Interviewer: The target is the DUF6455 domain-containing protein from Jannaschia.

Target sequence: MSRPHPMGDTRTHLMLFRTMAAQTGADTLRAFEEGTLDADGWVDAVERCRDCRWVEGCQRFLARPAEGRKAVPQDCANADLLREIVLPG

Starting binder: DPLRAIREALLFQYRAARRLFRGMSEDELDDLMDFVRRVERRLLRRGVSDDDIDEALSMDWRDLAGISAAEFTRKMDRIVRRIRRRMRRRGELQ

Computed backbone of the complex, before any changes:
Amino acid sequence: MSRPHPMGDTRTHLMLFRTMAAQTGADTLRAFEEGTLDADGWVDAVERCRDCRWVEGCQRFLARPAEGRKAVPQDCANADLLREIVLPG
Amino acid sequence: DPLRAIREALLFQYRAARRLFRGMSEDELDDLMDFVRRVERRLLRRGVSDDDIDEALSMDWRDLAGISAAEFTRKMDRIVRRIRRRMRRRGELQ
């Protein structure tokens, strides 16, 4: 049995999730205005990010330069949510 | 777009203020909100004047935590309209 995974720092993961949404083009402001991502859903996303076991990979992904939006990485704990926000409608 | 950046900063404050993070005391939330405001000031200084940033960051999380999304949206819109008006008078909008 592996060692327990400690929850990540709140400040760190607030910024990681915000940055991931920005770089992948997942417009969480629009989602809020449309009513498709409320405050509870947003908190859930941050908590999923805090429980993520791919933090170093996430940081490397975010550090890579890109000219346009990046594709949502499969290993992100919020990949399904971010893909839904990126999709039209 | 500086107005969109202001909306994002206001929304980030509202989301952080919701006290949905389990186990946070008021002191811990005060510290979190100080961190949030410092982050947003740094981001906004790229295209927003100090006076407009001060207004965007003036809300008390205690007031934000208890309001609905609709109430928050109305408050955000009022702040953005005031800031937009000032920016136009200074020639800061395209």

Nothing here is measured; all structures and effects on binding are model predictions.

What happens with p.Arg7Gly and p.Glu8Met together in the binder?

Designer: That candidate ranks far worse than the starting design, with no reliable placement on the target. Both original residues, in the binder's first helix, rest against target Leu29. Glycine removes a side chain and can destabilize a helix, but either mutation could be responsible.

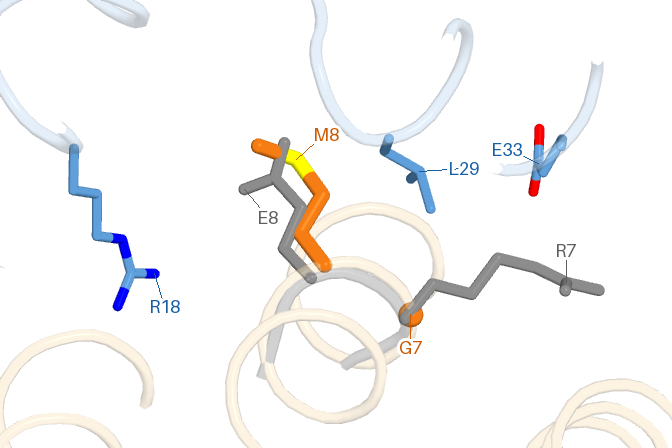
Binder mutations p.Arg7Gly and p.Glu8Met near target Arg18, Leu29 and Glu33, with old side chains gray, new ones orange and target residues blue. Here and below, any dashes link polar atoms that lie close in one sampled model; a bond that most other predictions lack is treated as absent in the text.

Interviewer: What about p.Leu11Val with p.Arg18Trp?

Designer: The pair comes out far behind in the prediction, and its docking is uncertain. Binder Leu11 contacts target Leu29 and Phe32, while binder Arg18 meets target Ala39. Valine may be too short or tryptophan too bulky; their effects can't be separated.

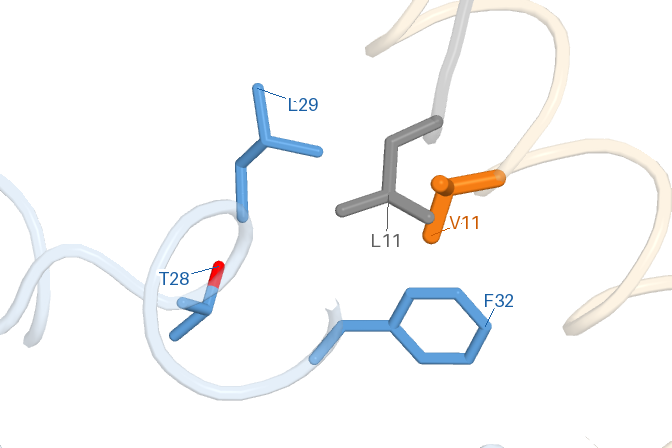
Binder p.Leu11Val beside target Thr28, Leu29 and Phe32.

Interviewer: And p.Phe35Leu, in the second helix?

Designer: It is far inferior by the score. Binder Phe35 lies against target Arg11 and Met15, and with leucine the model finds no convincing arrangement. This parent sequence may depend on the ring's broad surface.

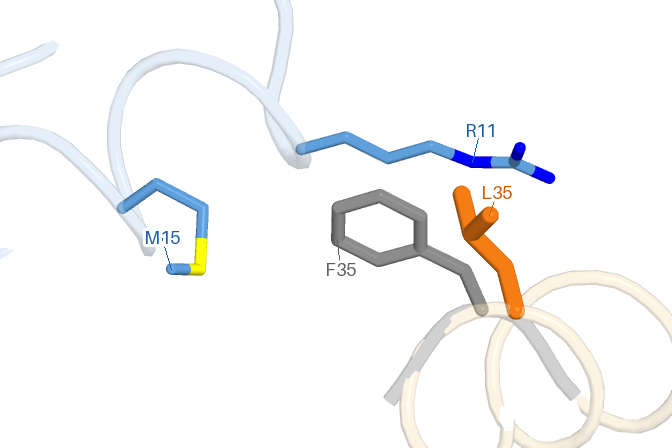
Binder p.Phe35Leu overlaid on the earlier pose, near target Arg11 and Met15.

Interviewer: How does p.Leu20Tyr fare?

Designer: It ranks far worse. Binder Leu20 has no steady contact, whereas tyrosine reaches target Thr10 and Leu14. But the binder shifts: its Tyr14 leaves target Phe32, its Arg18 leaves target Ala39, and its Arg15 trades a backbone hydrogen bond at target Thr28 for one at Leu37. The new contacts apparently don't repay that disruption.

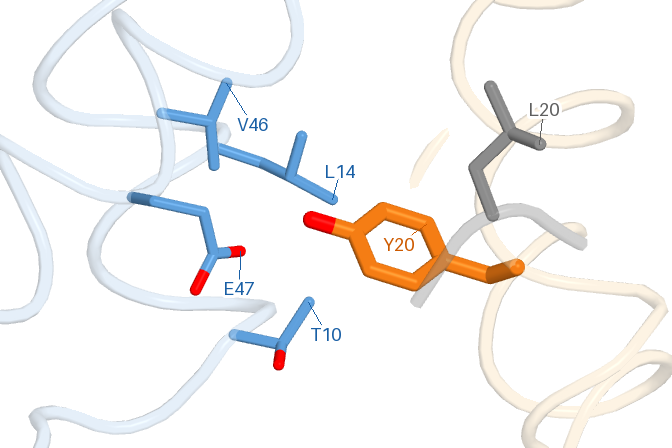
Binder p.Leu20Tyr near target Thr10, Leu14, Val46 and Glu47.

Interviewer: What does p.Phe12Glu do?

Designer: It is predicted to diminish binding greatly, leaving no dependable pose. Binder Phe12 nestles among target Leu14, Met15, Arg18 and Trp42. Burying a carboxylate in that mostly nonpolar patch is probably costly, even with an arginine nearby.

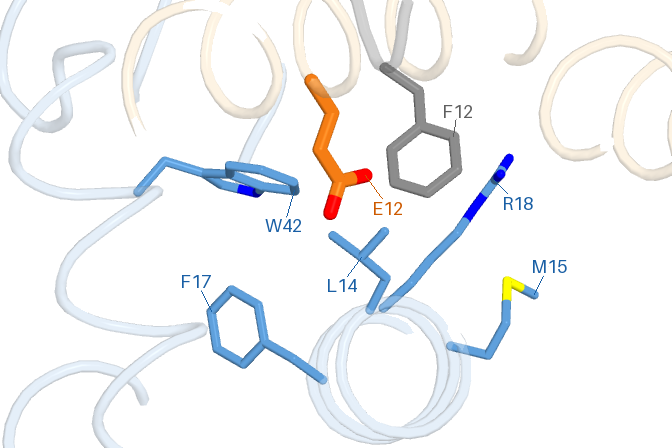
Binder p.Phe12Glu overlaid on the earlier pose, among target Leu14, Met15, Phe17, Arg18 and Trp42.

Interviewer: Suppose we combine p.Phe21Ile and p.Leu43Gln?

Designer: This candidate comes out ahead in the prediction and becomes the parent sequence. Binder position 21 makes no steady target contact with either residue, and position 43 only grazes target Arg18 before and after. The contacts don't explain the gain, and neither mutation can take the credit alone.

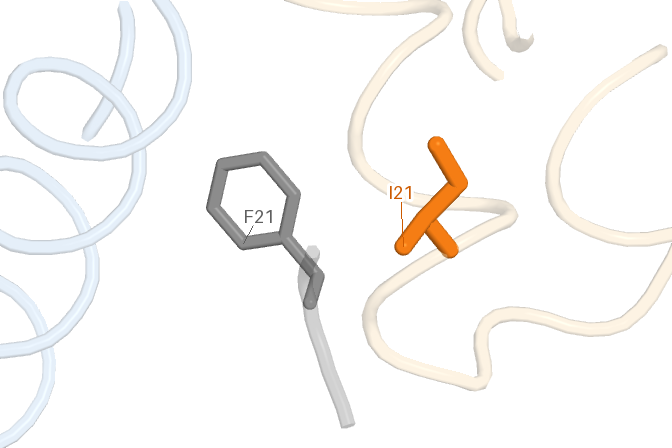
Binder p.Phe21Ile, with no target residue close enough to draw.

Interviewer: With those carried forward, what about p.Arg15Pro?

Designer: That ranks far worse. Binder Arg15 hydrogen-bonds to target Thr28, including its backbone, and lies against Thr28, Ala39 and Trp42. Proline keeps only the Trp42 contact and may distort the helix. Binder Arg22 also loses its hydrogen bond to the backbone of target Asp40.

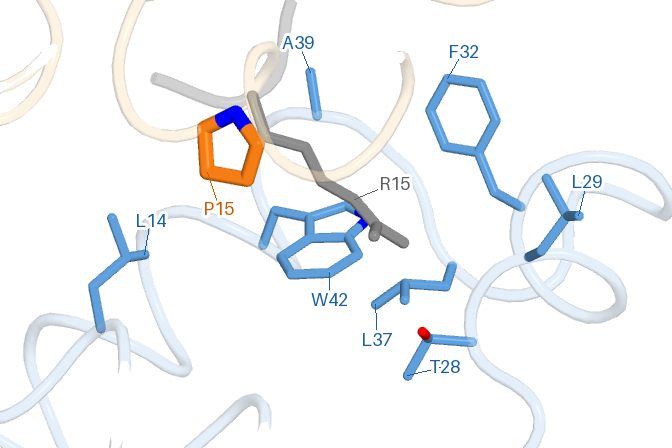
Binder p.Arg15Pro near target Thr28, Ala39 and Trp42.

Interviewer: And p.Arg15Ile with p.Val39Trp?

Designer: By the score, it is far inferior. Isoleucine still meets target Ala39 and Trp42 but cannot hydrogen-bond to Thr28. At binder position 39, tryptophan keeps valine's contact with target Met15 and adds Arg18. The missing bonds are a plausible cause, though the bulky ring may contribute.

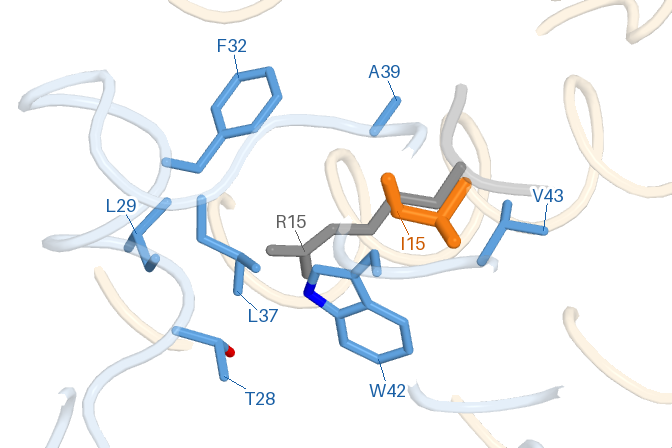
Binder p.Arg15Ile near target Thr28, Ala39 and Trp42.

Interviewer: What comes of p.Glu40Arg?

Designer: The prediction puts it far behind. Binder Glu40 forms a salt bridge with target Arg18; arginine makes no lasting contact. The pose shifts, and binder Arg22 loses touch with target Val43. This spot seems to want a negative charge.

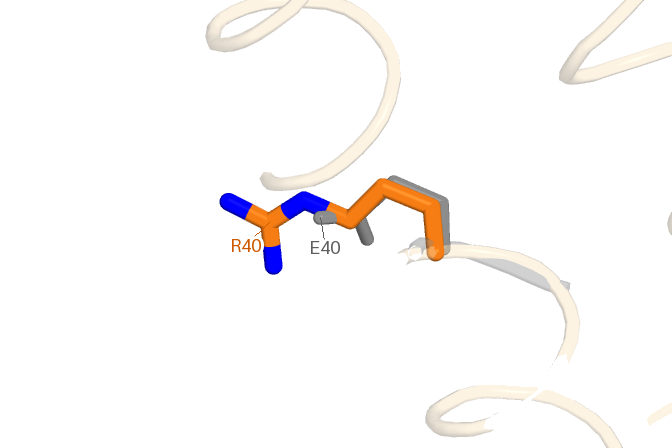
Binder p.Glu40Arg, with no target residue close enough to draw.

Interviewer: How about p.Arg4Asn?

Designer: Predicted binding diminishes sharply. Binder Arg4 forms a salt bridge with target Asp27 and leans on Leu29, while the short, neutral asparagine merely brushes Leu29. Binder Glu8 now sits near the like-charged Asp27, and packing against target Thr28 and Ala39 is also reduced. Both reach and charge probably matter.

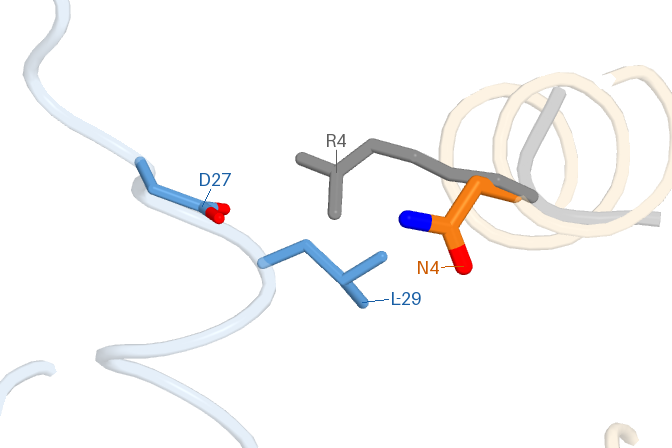
Binder p.Arg4Asn beside target Asp27 and Leu29.

Interviewer: What if p.Arg7Phe accompanies p.Arg15Lys?

Designer: The candidate ranks far worse and has no trustworthy pose. Binder Arg7 normally covers target Leu29, and binder Arg15 bonds to target Thr28. Lysine keeps the charge but lacks arginine's branched set of hydrogen-bond donors. That could matter, but so could the new ring.

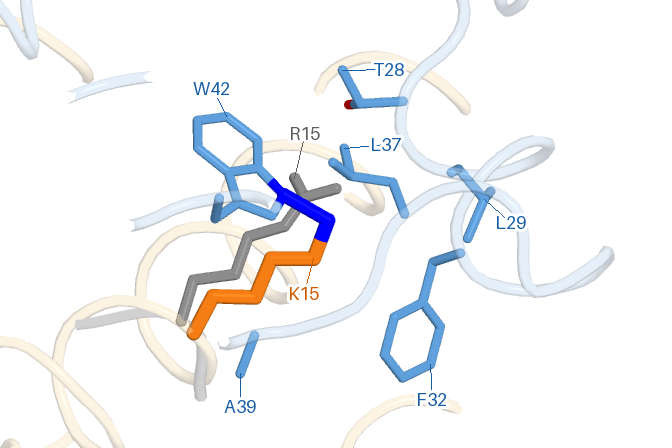
Binder p.Arg15Lys near target Thr28, Ala39 and Trp42.

Interviewer: And p.Arg15Met alone?

Designer: It ranks worse. Methionine retains target Ala39 and Trp42 and adds Phe32, but the Thr28 hydrogen bonds disappear, and binder Tyr14 loses target Ala39. A long, flexible side chain seems to replace some of arginine's packing without its polar anchoring.

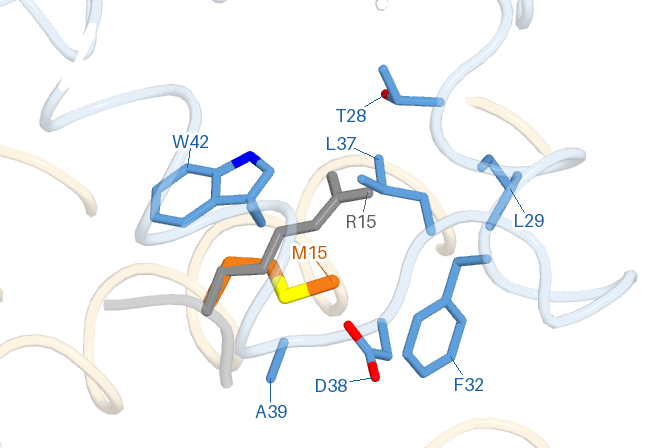
Binder p.Arg15Met near target Thr28, Phe32, Ala39 and Trp42.

Interviewer: What does p.Ala69Leu do in the fifth helix?

Designer: It comes out far behind in the prediction. Both alanine and leucine touch target Phe32, so the extra bulk finds no new partner, while binder Arg18 loses target Ala39. Crowding is a possible explanation.

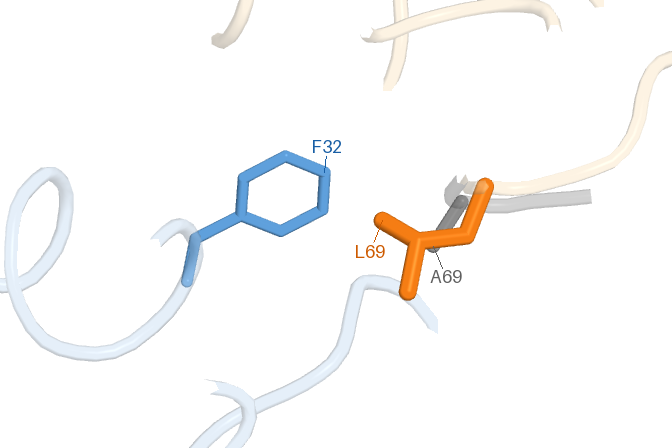
Binder p.Ala69Leu beside target Phe32.

Interviewer: How does p.Arg7Glu compare?

Designer: It is far inferior by the score. Glutamate still contacts target Leu29, as arginine does, but binder Glu8 ends up close to target Asp27. Adding negative charge near target Asp27 and Glu33 is probably unfavorable.

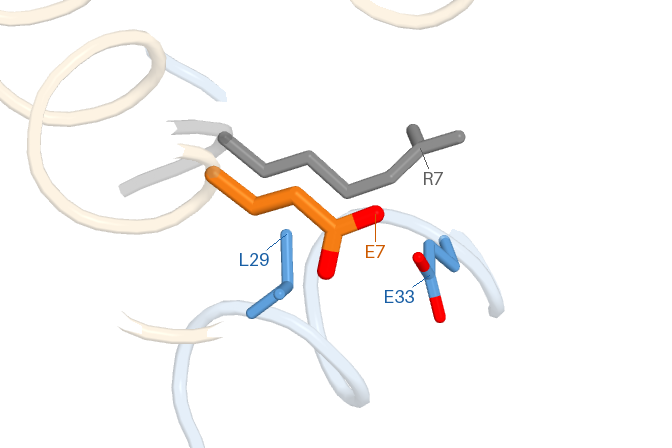
Binder p.Arg7Glu near target Leu29 and Glu33.

Interviewer: And p.Arg38Ile?

Designer: It ranks about level, so the parent sequence stays. Binder Arg38 sits near the like-charged target Arg11, and isoleucine has no steady contact. Any repulsion it removes appears to matter little.

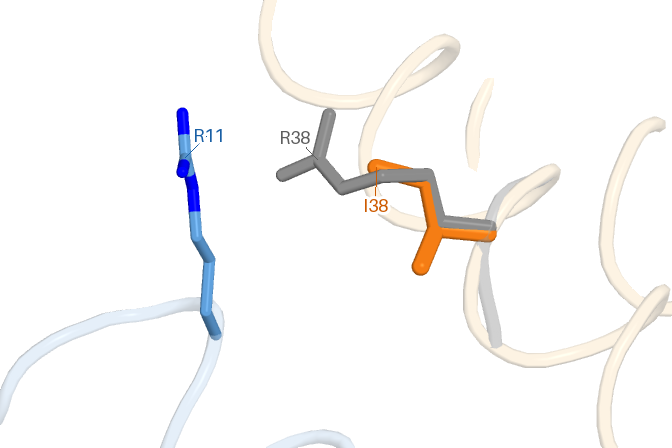
Binder p.Arg38Ile near target Arg11.

Interviewer: What happens with p.Arg19Phe?

Designer: It is predicted to boost binding and joins the parent sequence. Binder Arg19 touches target Val43 and forms a salt bridge with Glu47, but also lies near the target's positive Arg50. Phenylalanine rests against target Thr10, Val43 and Val46. Broader packing and relief from repulsion seem to outweigh losing the bridge and binder Leu32's contact with target Leu14.

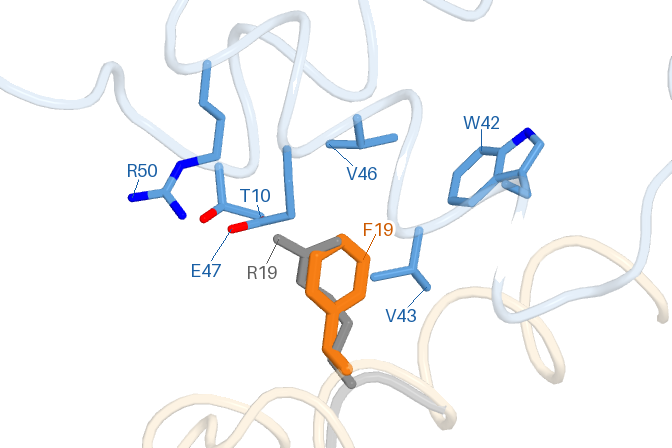
Binder p.Arg19Phe near target Thr10, Val43, Val46, Glu47 and Arg50.

Interviewer: What does p.Phe35Leu do on this parent sequence?

Designer: This time it ties in the prediction and isn't kept. Leucine holds target Arg11 but loses Met15, while binder Met24 and Leu32 gain contacts with target Thr10 and Leu14, respectively. The intervening mutations may make the interface less dependent on this ring, so a mutation's effect can vary with its background.

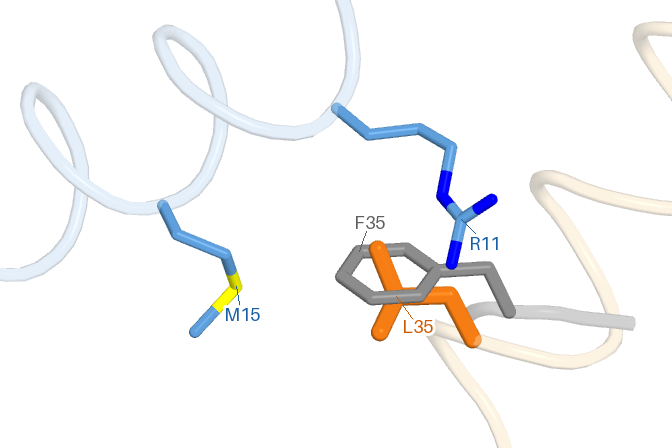
Binder p.Phe35Leu near target Arg11 and Met15.

Interviewer: And p.Phe19Leu with p.Leu32Met?

Designer: That candidate ranks worse. Leucine at binder position 19 keeps target Thr10 and Val43 but misses Val46. Methionine settles against target Thr10 and Arg11, where binder Leu32 only skims Arg11 and Leu14. Binder Arg22 gains a salt bridge with target Glu47, but binder Arg15 loses target Ala39. Reduced reach at position 19 may explain the result, though neither mutation is isolated.

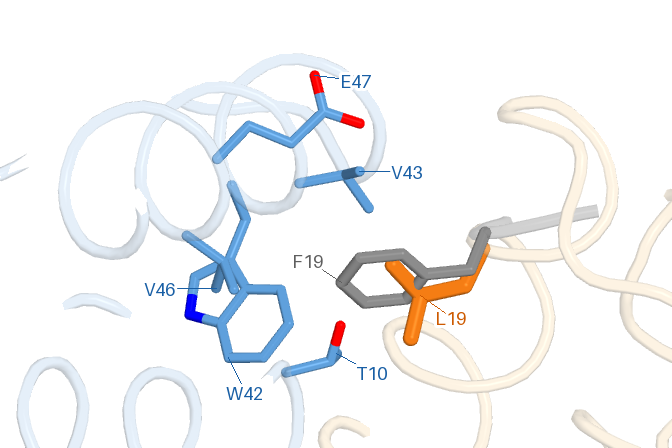
Binder p.Phe19Leu near target Thr10, Val43 and Val46.

Interviewer: Which design is best overall?

Designer: The one carrying p.Arg19Phe, p.Phe21Ile and p.Leu43Gln. It ranks far better than the start, with a confidently predicted interface.

Its sequence is: DPLRAIREALLFQYRAARFLIRGMSEDELDDLMDFVRRVERRQLRRGVSDDDIDEALSMDWRDLAGISAAEFTRKMDRIVRRIRRRMRRRGELQ

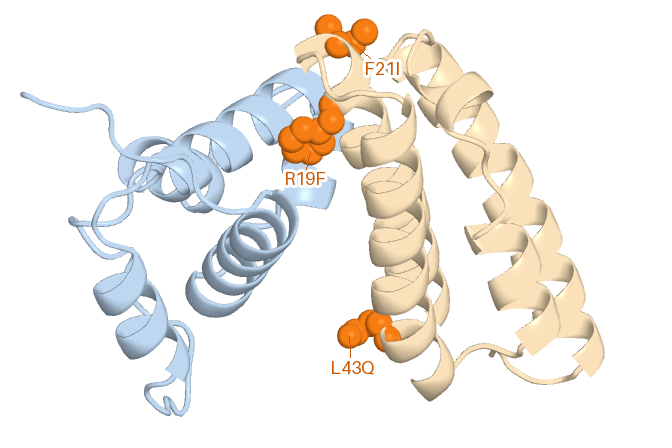
The final complex, with the target pale blue, the binder pale orange and side chains that differ from the start as orange spheres.

Interviewer: What does this target want from a binder?

Designer: The predictions favor a first helix that covers the target's nonpolar patches: binder Leu11 against target Leu29 and Phe32, Phe12 against target Leu14 and Trp42, and Phe19 across target Thr10, Val43 and Val46. Binder Tyr14, Phe72 and a small Ala69 surround target Phe32, while binder Phe35 and Val39 meet target Met15.

They also favor well-placed polar anchors. Binder Arg15 hydrogen-bonds to target Thr28, binder Arg4 pairs with target Asp27, and binder Glu40 with target Arg18. In the final model, binder Arg18 and Arg22 add salt bridges to target Asp40 and Asp44.

They disfavor replacing Arg4 or Arg15, putting an acid at binder position 7 or 12, reversing the charge at 40, and adding bulk at 20 or 69. Extra contacts appear to help only when those anchors stay in place.